The binder covered a stretch of β-strands and adjoining loops on the SSB domain of single-stranded DNA-binding protein 1 from Klebsiella pneumoniae subsp. pneumoniae, a surface where exposed valines and aromatic rings lie among arginines and glutamates.

The target sequence was: VNKVILVGNLGQDPEVRYMPSGGAVANFTLATSESWRDKQTGEMKEQTEWHRVVLFGKLAEVAGEYLRKGSQVYIEGQLRTRKWTDQSGQDKYTTEVVVNVGGTMQ

The binder, an antibody Fv, began as: VH: QVQLQQSGPRLVRPSQTLSLTCAISGDSVDSPLVAWSWIRQSPSRGLEWLGRTQVFPEERNDYAVSVKSRITVNPDTSRNQFTLQLNSVTPEDTALYYCAREEIFKGAFDIWGQGTLVTVSS VL: QSALTQPASVSGSPGQSITISCTGTSSDVGRLKYLSWYQQHPDKAPKVLLYEFSKRPSGVSSRFSGSKSGNTASLTISGLQAEDQADYHCSSETSSSAWVFGGGTKLTVL

The predicted pose of the binder on its target:
Amino acid sequence: VNKVILVGNLGQDPEVRYMPSGGAVANFTLATSESWRDKQTGEMKEQTEWHRVVLFGKLAEVAGEYLRKGSQVYIEGQLRTRKWTDQSGQDKYTTEVVVNVGGTMQ
Amino acid sequence: QVQLQQSGPRLVRPSQTLSLTCAISGDSVDSPLVAWSWIRQSPSRGLEWLGRTQVFPEERNDYAVSVKSRITVNPDTSRNQFTLQLNSVTPEDTALYYCAREEIFKGAFDIWGQGTLVTVSS
Amino acid sequence: QSALTQPASVSGSPGQSITISCTGTSSDVGRLKYLSWYQQHPDKAPKVLLYEFSKRPSGVSSRFSGSKSGNTASLTISGLQAEDQADYHCSSETSSSAWVFGGGTKLTVL
């Protein structure tokens, strides 16, 4: 099973582009945050994780029309990892949450 | 680093099918934010985009009107490559053929193969 | 003819700035979309210099800059160097998501 569920806030306005064979593709970053109380100090702590999200099809169009930096969304998608080589010749891996036609966004 | 390595015959006779292969290393043919194109170059026409394939989420192909009736671009995920087939060639199809990766959100061809000069003649 | 028009050649001396134009010539590409610039040395594949009119990929010198005015995009090379001698091509996506290239510009460094 490859399924990811995220609820978080956009880090920027979505980029949207139409694919060559029709439909659209969109991307944005999504921040998810976790808070807890530090047992040693009593202070509230917060940790934020950033996720790269890619949408295809109608959801991509909806994202472009309605979402902006800071918008809160619920998404269901799957992980895909892309290997690439940086300028120094080192292999790098980028993992994205991909929401295809069968995925969900609210 | 991403590299595109081309292979295929350099001489094709008129009316036959031109077939070229572009092998991909450092990336996957089914990567979600790229498309894979064939582009050719001749002194008389300069650079000419022929067509592309985009594999993820499902295969979608687009072809230039000038060759649409004769061209097929096929991805092969098991070998991590894509091919060009151009049917019924004439001497006017003589050109230097390139494969290239399109970064979809950049709208540009950021990685090119080394080029294959294909001559169509008897 | 190409739907994108470039001058056939331009020249400049080392240290100077030169500009190469790319003009849309039909309604399909007259309002340029997703325009990119490529440098091609003899017997080499093209290499992307700019995308989206003016954005530089990592590793491309800041001497290369781009702009757009109306239906004309411009590539400017400042501080001209001998290795800049090459062919330069523009490319744009049409409304039907096909690609077109300009006819190319040969830059000679004097």

Nothing here was measured: the structures were computed, and every effect on binding is a prediction drawn from them. H: and L: mark the binder's heavy and light chains, unprefixed residues are the target's, and numbering is sequential along each chain. Each step started from the parent sequence, the best design up to that point, and its mutations were kept only if they improved on it.

The H:D30Q and L:S58Y form of the binder was predicted to grip the target less tightly. In CDR-H1, H:D30 had made a salt bridge and a backbone hydrogen bond with target R80, while L:S58 in CDR-L2 only grazed Q87. The mutant could not be placed reliably on the target. Losing the charge opposite R80 is a plausible cause, but the two mutations were not separated.

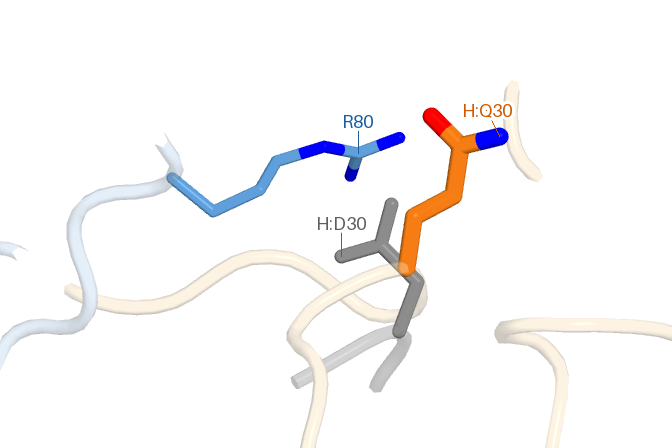
H:D30Q beside target R80, with the old side chain in gray, the new one in orange and the target in blue. In every panel, a dashed line is a polar contact in that particular model; only those that persist from model to model count as bonds in the text.

When H:P57S was modeled, the complex was greatly stabilized, and this became the parent sequence. The CDR-H2 proline had rested against target F56 and N100, whereas the serine hardly reached F56. The gains lay elsewhere: H:P32 in CDR-H1 settled onto the hydrophobic patch of V54, F56 and V98, and L:E52 no longer sat close to the like charge of E15. Proline restricts the backbone, so removing it probably let the loops seat differently.

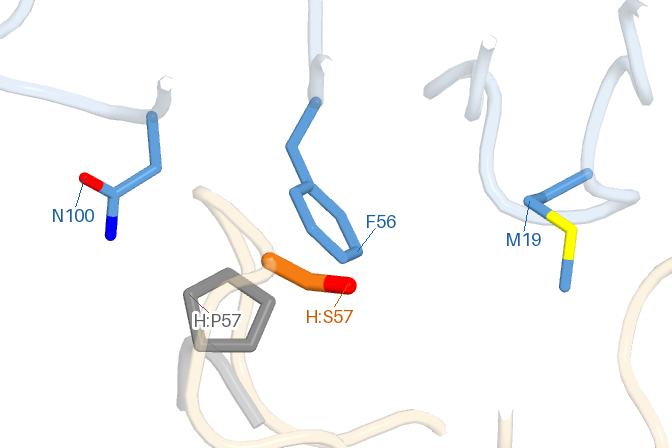
H:P57S with target M19, F56 and N100.

H:R60L with L:S95I gave a better predicted binder, and both were carried forward. H:R60 in CDR-H2 had no stable contact in the parent sequence, but leucine lay against target M19 and V25, nonpolar partners that suit it. H:S57 also closed onto target F56. In CDR-L3, L:95 went from no lasting contact to brushing P20. The contacts pointed to the leucine, though this step alone could not assign the credit.

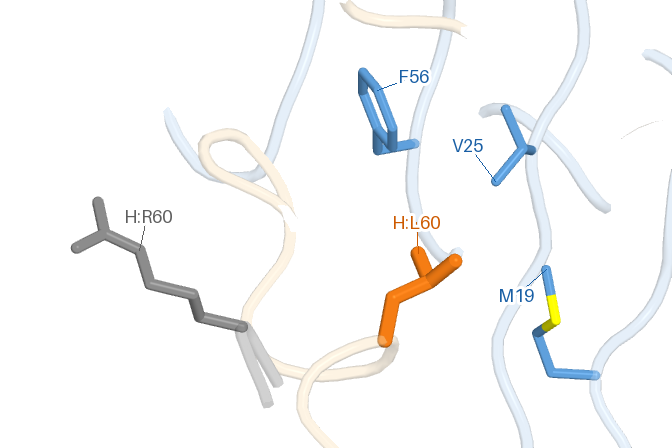
H:R60L with target M19, V25 and F56, the old binder superposed on the new pose.

The H:S28W and L:W99D form was expected to hold the target about as tightly as the parent sequence. H:S28 in CDR-H1 had hydrogen-bonded to the backbone of K83, and tryptophan leaned on R80 instead. The backbone pairing of H:G26 with T85 disappeared, as did the faint contact of L:99 in CDR-L3 with R17. New packing elsewhere, including L:R31 on P20, may have offset these losses.

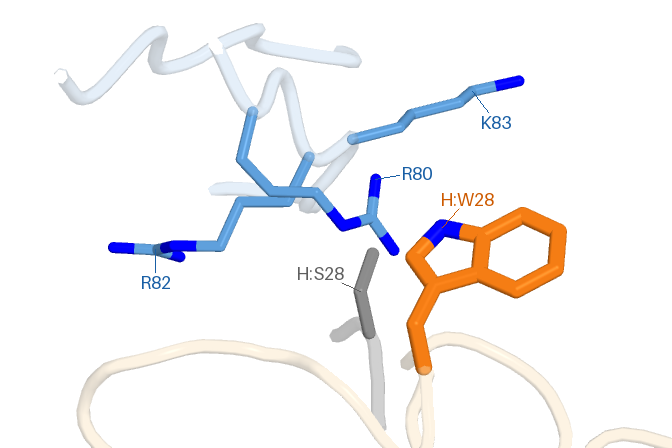
H:S28W near target R80, R82 and K83.

When H:P32A and H:F105L were modeled together, the complex was essentially unaffected. Alanine kept the proline's contacts with target V54 and F56 but gave up E96 and V98. In CDR-H3, H:F105 had spread across E15, V16, R17, V25, A26 and N27, and leucine reached all but A26. That site apparently did not require an aromatic ring.

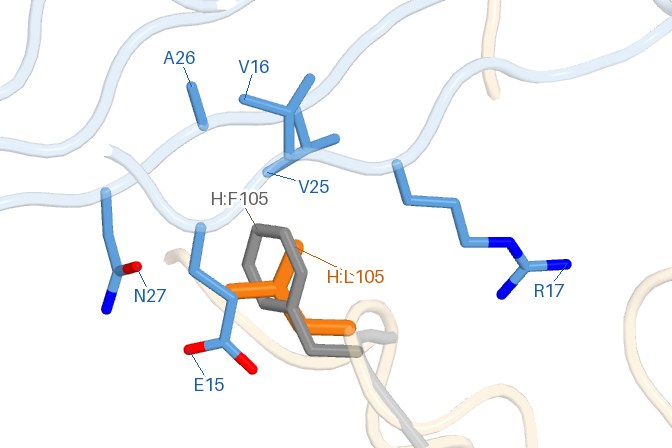
H:F105L against target E15, V16, R17, V25, A26 and N27.

H:F56V with H:G107A brought no real change in predicted binding. In CDR-H2, valine preserved the phenylalanine's packing on target F56, R80 and V98 and its backbone hydrogen bond to N100. In CDR-H3, alanine pressed against R17, which glycine had only skimmed, and L:Y34 gained a hydrogen bond to the Y18 backbone. Meanwhile H:P32 came off V54, E96 and V98, so gains and losses may have cancelled.

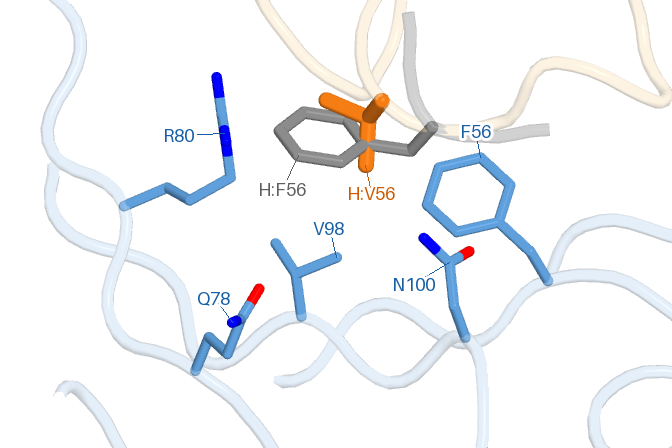
H:F56V among target F56, Q78, R80, V98 and N100.

The H:P32A and L:I95Y form gripped about as tightly as the parent sequence in the prediction. Alanine again held target V54 and F56 while releasing E96 and V98, and tyrosine, for all its bulk, merely brushed P20 as isoleucine had. The backbone hydrogen bonds from H:G26 to T85 and from H:F56 to N100 were lost without evident net cost.

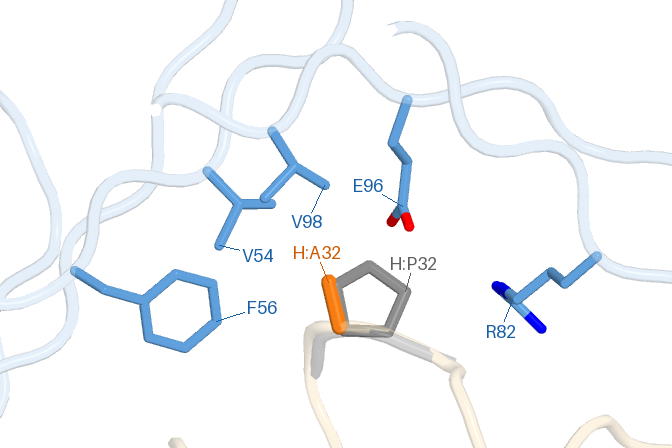
H:P32A with target V54, F56, R82, E96 and V98.

When H:S28W was modeled on its own, the complex was destabilized. The serine's hydrogen bond to the K83 backbone was exchanged for glancing contacts with T81 and R82. H:G26 lost its pairing with T85, although the start of the heavy chain picked up T85 and W84. A small hydroxyl seems better suited to this strand than a bulky ring. In the earlier pairing with L:W99D, the tryptophan had found R80, which may be why it was tolerated there.

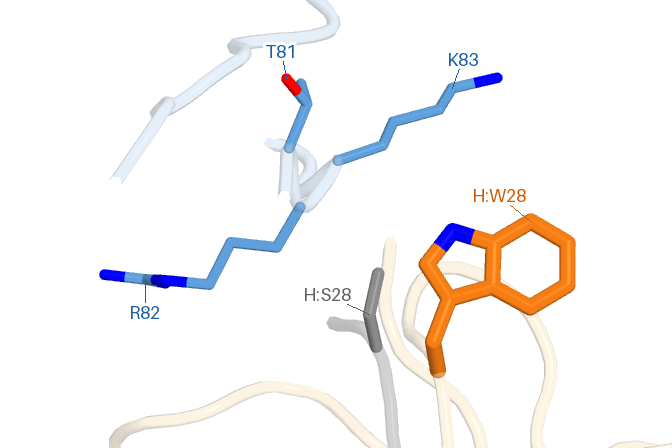
H:S28W alongside target T81, R82 and K83.

H:L60R with H:F105L made a worse predicted binder. The restored arginine found no steady partner where leucine had covered M19 and V25, and H:S57 slipped off target F56. H:L105 kept only E15, V16 and N27 of the phenylalanine's footprint. Since H:F105L had been tolerated before, the loss of nonpolar packing at H:60 was the likelier cause.

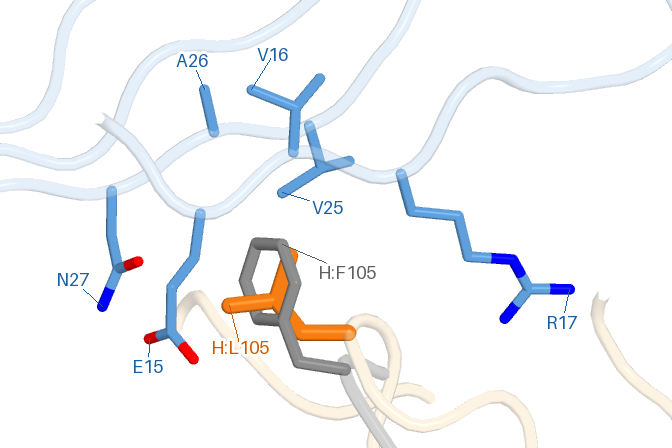
H:F105L with the target segments E15 to R17 and V25 to N27.

The H:E59S and H:G107Q form was predicted to grip slightly less tightly. H:E59 in CDR-H2 had sat against G23, whereas serine made only light contacts with M19 and the stretch from S21 to A24. Glutamine lay more fully on R17 than glycine had, but L:Y34 lost its own packing there. The longer side chain may have competed for room around the arginine, though either mutation could account for the small decline.

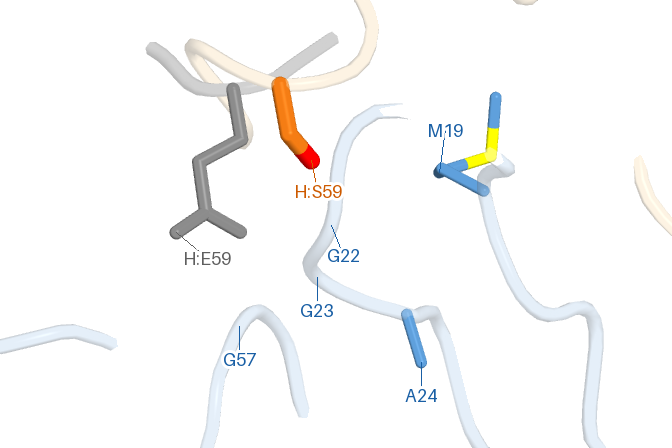
H:E59S near target M19, G22, G23, A24 and G57.

When H:F56N and H:I104Q were modeled, the complex was severely destabilized, and no dependable binding pose emerged. H:F56 had lain on target F56, R80 and V98, while H:I104 in CDR-H3 had covered V25 and hydrogen-bonded through its backbone to R17. Both mutations put polar amides where hydrophobic side chains had met the target. Valine had been accepted at H:56, so polarity looks a more likely problem than the missing ring, but the damage could have come from either position.

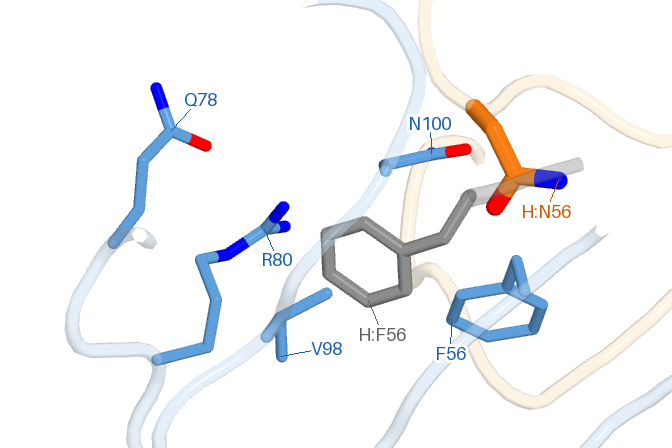
H:F56N with target F56, Q78, R80, V98 and N100.

H:S31A with H:F105L left computed binding about where it was. Serine and alanine at H:31 in CDR-H1 both just reached R82, which suggests the hydroxyl contributed little. Leucine again stood in for phenylalanine, retaining E15, V16, V25 and N27 while letting go of R17 and A26.

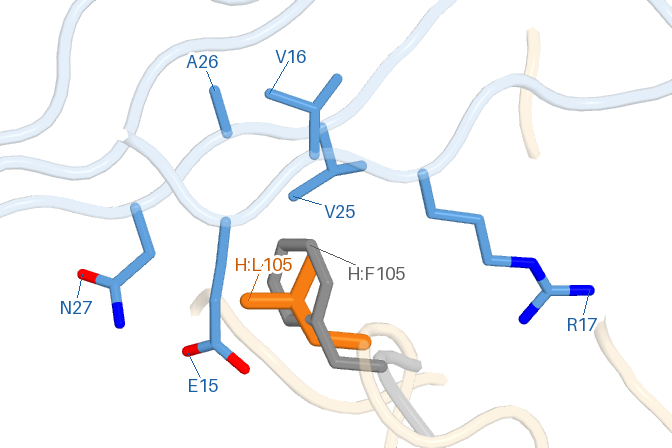
H:F105L beside target E15, V16, R17, V25, A26 and N27.

The H:S57P and H:F105M form was predicted to grip far less tightly. The local contacts hardly explained it: proline touched target F56 as serine had, and methionine kept all the phenylalanine's partners except A26. However, H:P32 moved from V54 and F56 to R80, and H:G26 lost its pairing with T85. This partly reversed the shift seen with H:P57S alone, making proline the main suspect, although methionine was not tested separately.

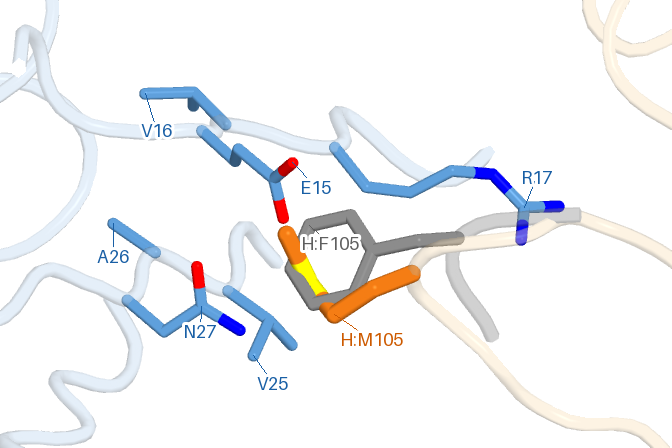
H:F105M against target E15 to R17 and V25 to N27.

When H:F105L and H:G107A were modeled together, the complex was slightly stabilized, and both entered the parent sequence. Leucine held E15, V16, V25 and N27 but left R17 and A26, while alanine turned the glycine's marginal contact with R17 into real packing. As in the earlier step with H:G107A, L:Y34 hydrogen-bonded to the Y18 backbone. On the debit side, H:P32 lost target F56 and H:L60 lost V25. Each mutation had appeared in neutral pairs, so the modest gain may depend on their fitting together around R17.

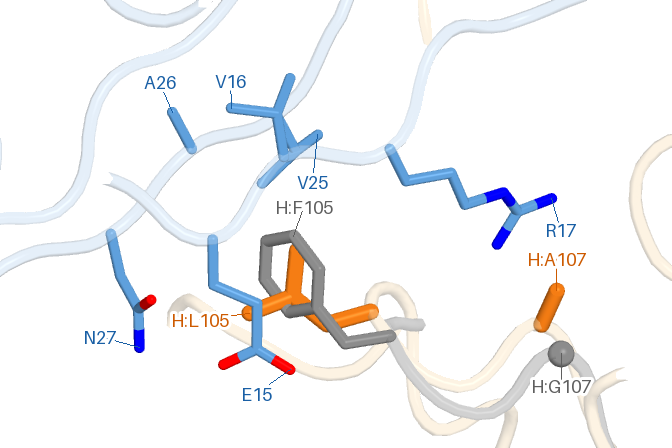
H:F105L and H:G107A with target E15, V16, R17, V25, A26 and N27.

H:S31P with L:I95D produced a weaker binder in the prediction. Proline lay more closely on R82 than serine had, and H:D27 gained a salt bridge there, but H:S28 lost its hydrogen bond to K83 and H:Q54 came away from target F56. Aspartate gave up the isoleucine's light contacts with P20 and S21. A constrained CDR-H1 backbone or an unpartnered charge in CDR-L3 could each have been responsible.

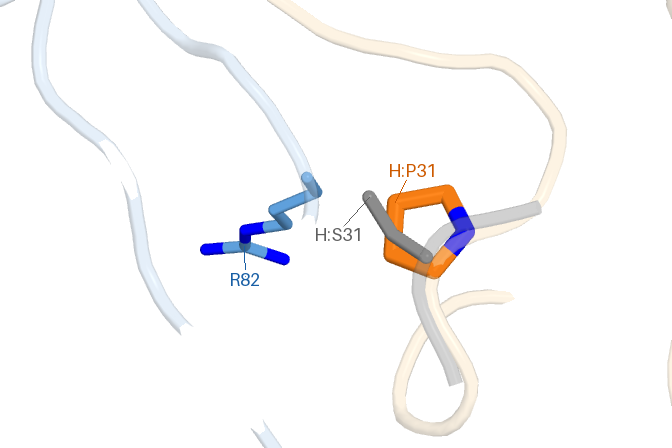
H:S31P next to target R82.

The L:I95S form was expected to grip about as tightly, so the parent sequence kept its isoleucine. That residue had only skimmed P20 and S21, and serine still skimmed P20. This reversion suggested that L:S95I had added little, and that H:R60L had supplied the improvement when the two arrived together.

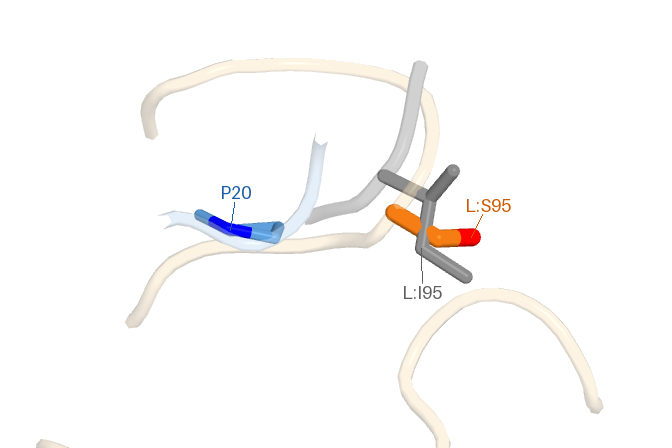
L:I95S next to target P20.

The best design overall carried H:P57S, H:R60L, H:F105L, H:G107A and L:S95I. It was predicted to bind far better than the starting Fv, with a confidently modeled interface.

Its sequence was: VH: QVQLQQSGPRLVRPSQTLSLTCAISGDSVDSPLVAWSWIRQSPSRGLEWLGRTQVFSEELNDYAVSVKSRITVNPDTSRNQFTLQLNSVTPEDTALYYCAREEILKAAFDIWGQGTLVTVSS VL: QSALTQPASVSGSPGQSITISCTGTSSDVGRLKYLSWYQQHPDKAPKVLLYEFSKRPSGVSSRFSGSKSGNTASLTISGLQAEDQADYHCSSETISSAWVFGGGTKLTVL

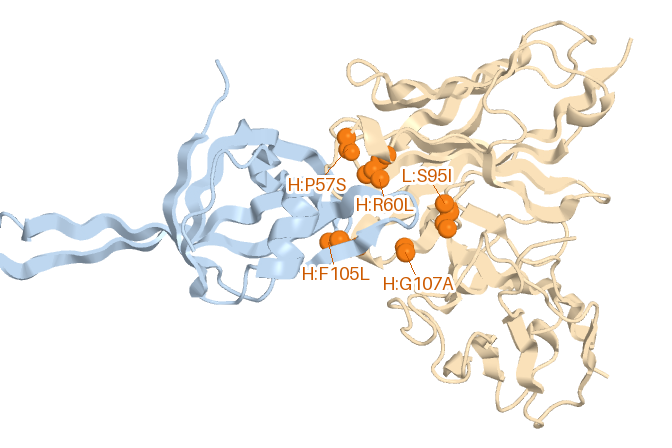
The whole final complex, with the target in pale blue, the binder in pale orange and the side chains that differ from the start as orange spheres.

Taken together, the predictions favored nonpolar cover for two regions of this target. The patch of V54, F56 and V98 was met by H:P32, H:L33 and H:F56, with alanine tolerated at H:32 and valine at H:56. Beside it, serine in place of proline at H:57 gave the largest gain, probably through the backbone. The region around V16, M19 and V25 suited leucine at H:60, isoleucine at H:104, and leucine or phenylalanine at H:105.

Polar contacts framed that packing. Target R17 formed salt bridges with H:E102 and L:E93, neither of which was varied, and was flanked by L:Y34 and a small alanine at H:107. Along the strand carrying K83 and T85, H:S28 and H:G26 hydrogen-bonded to the target's backbone, while the peripheral L:95 accepted serine, isoleucine or tyrosine. The predictions argued against proline at H:57, arginine at H:60 and tryptophan alone at H:28. With less certainty about which partner was to blame, they also disfavored polar amides at H:56 and H:104, H:D30Q with L:S58Y, H:S31P with L:I95D and, mildly, H:E59S with H:G107Q.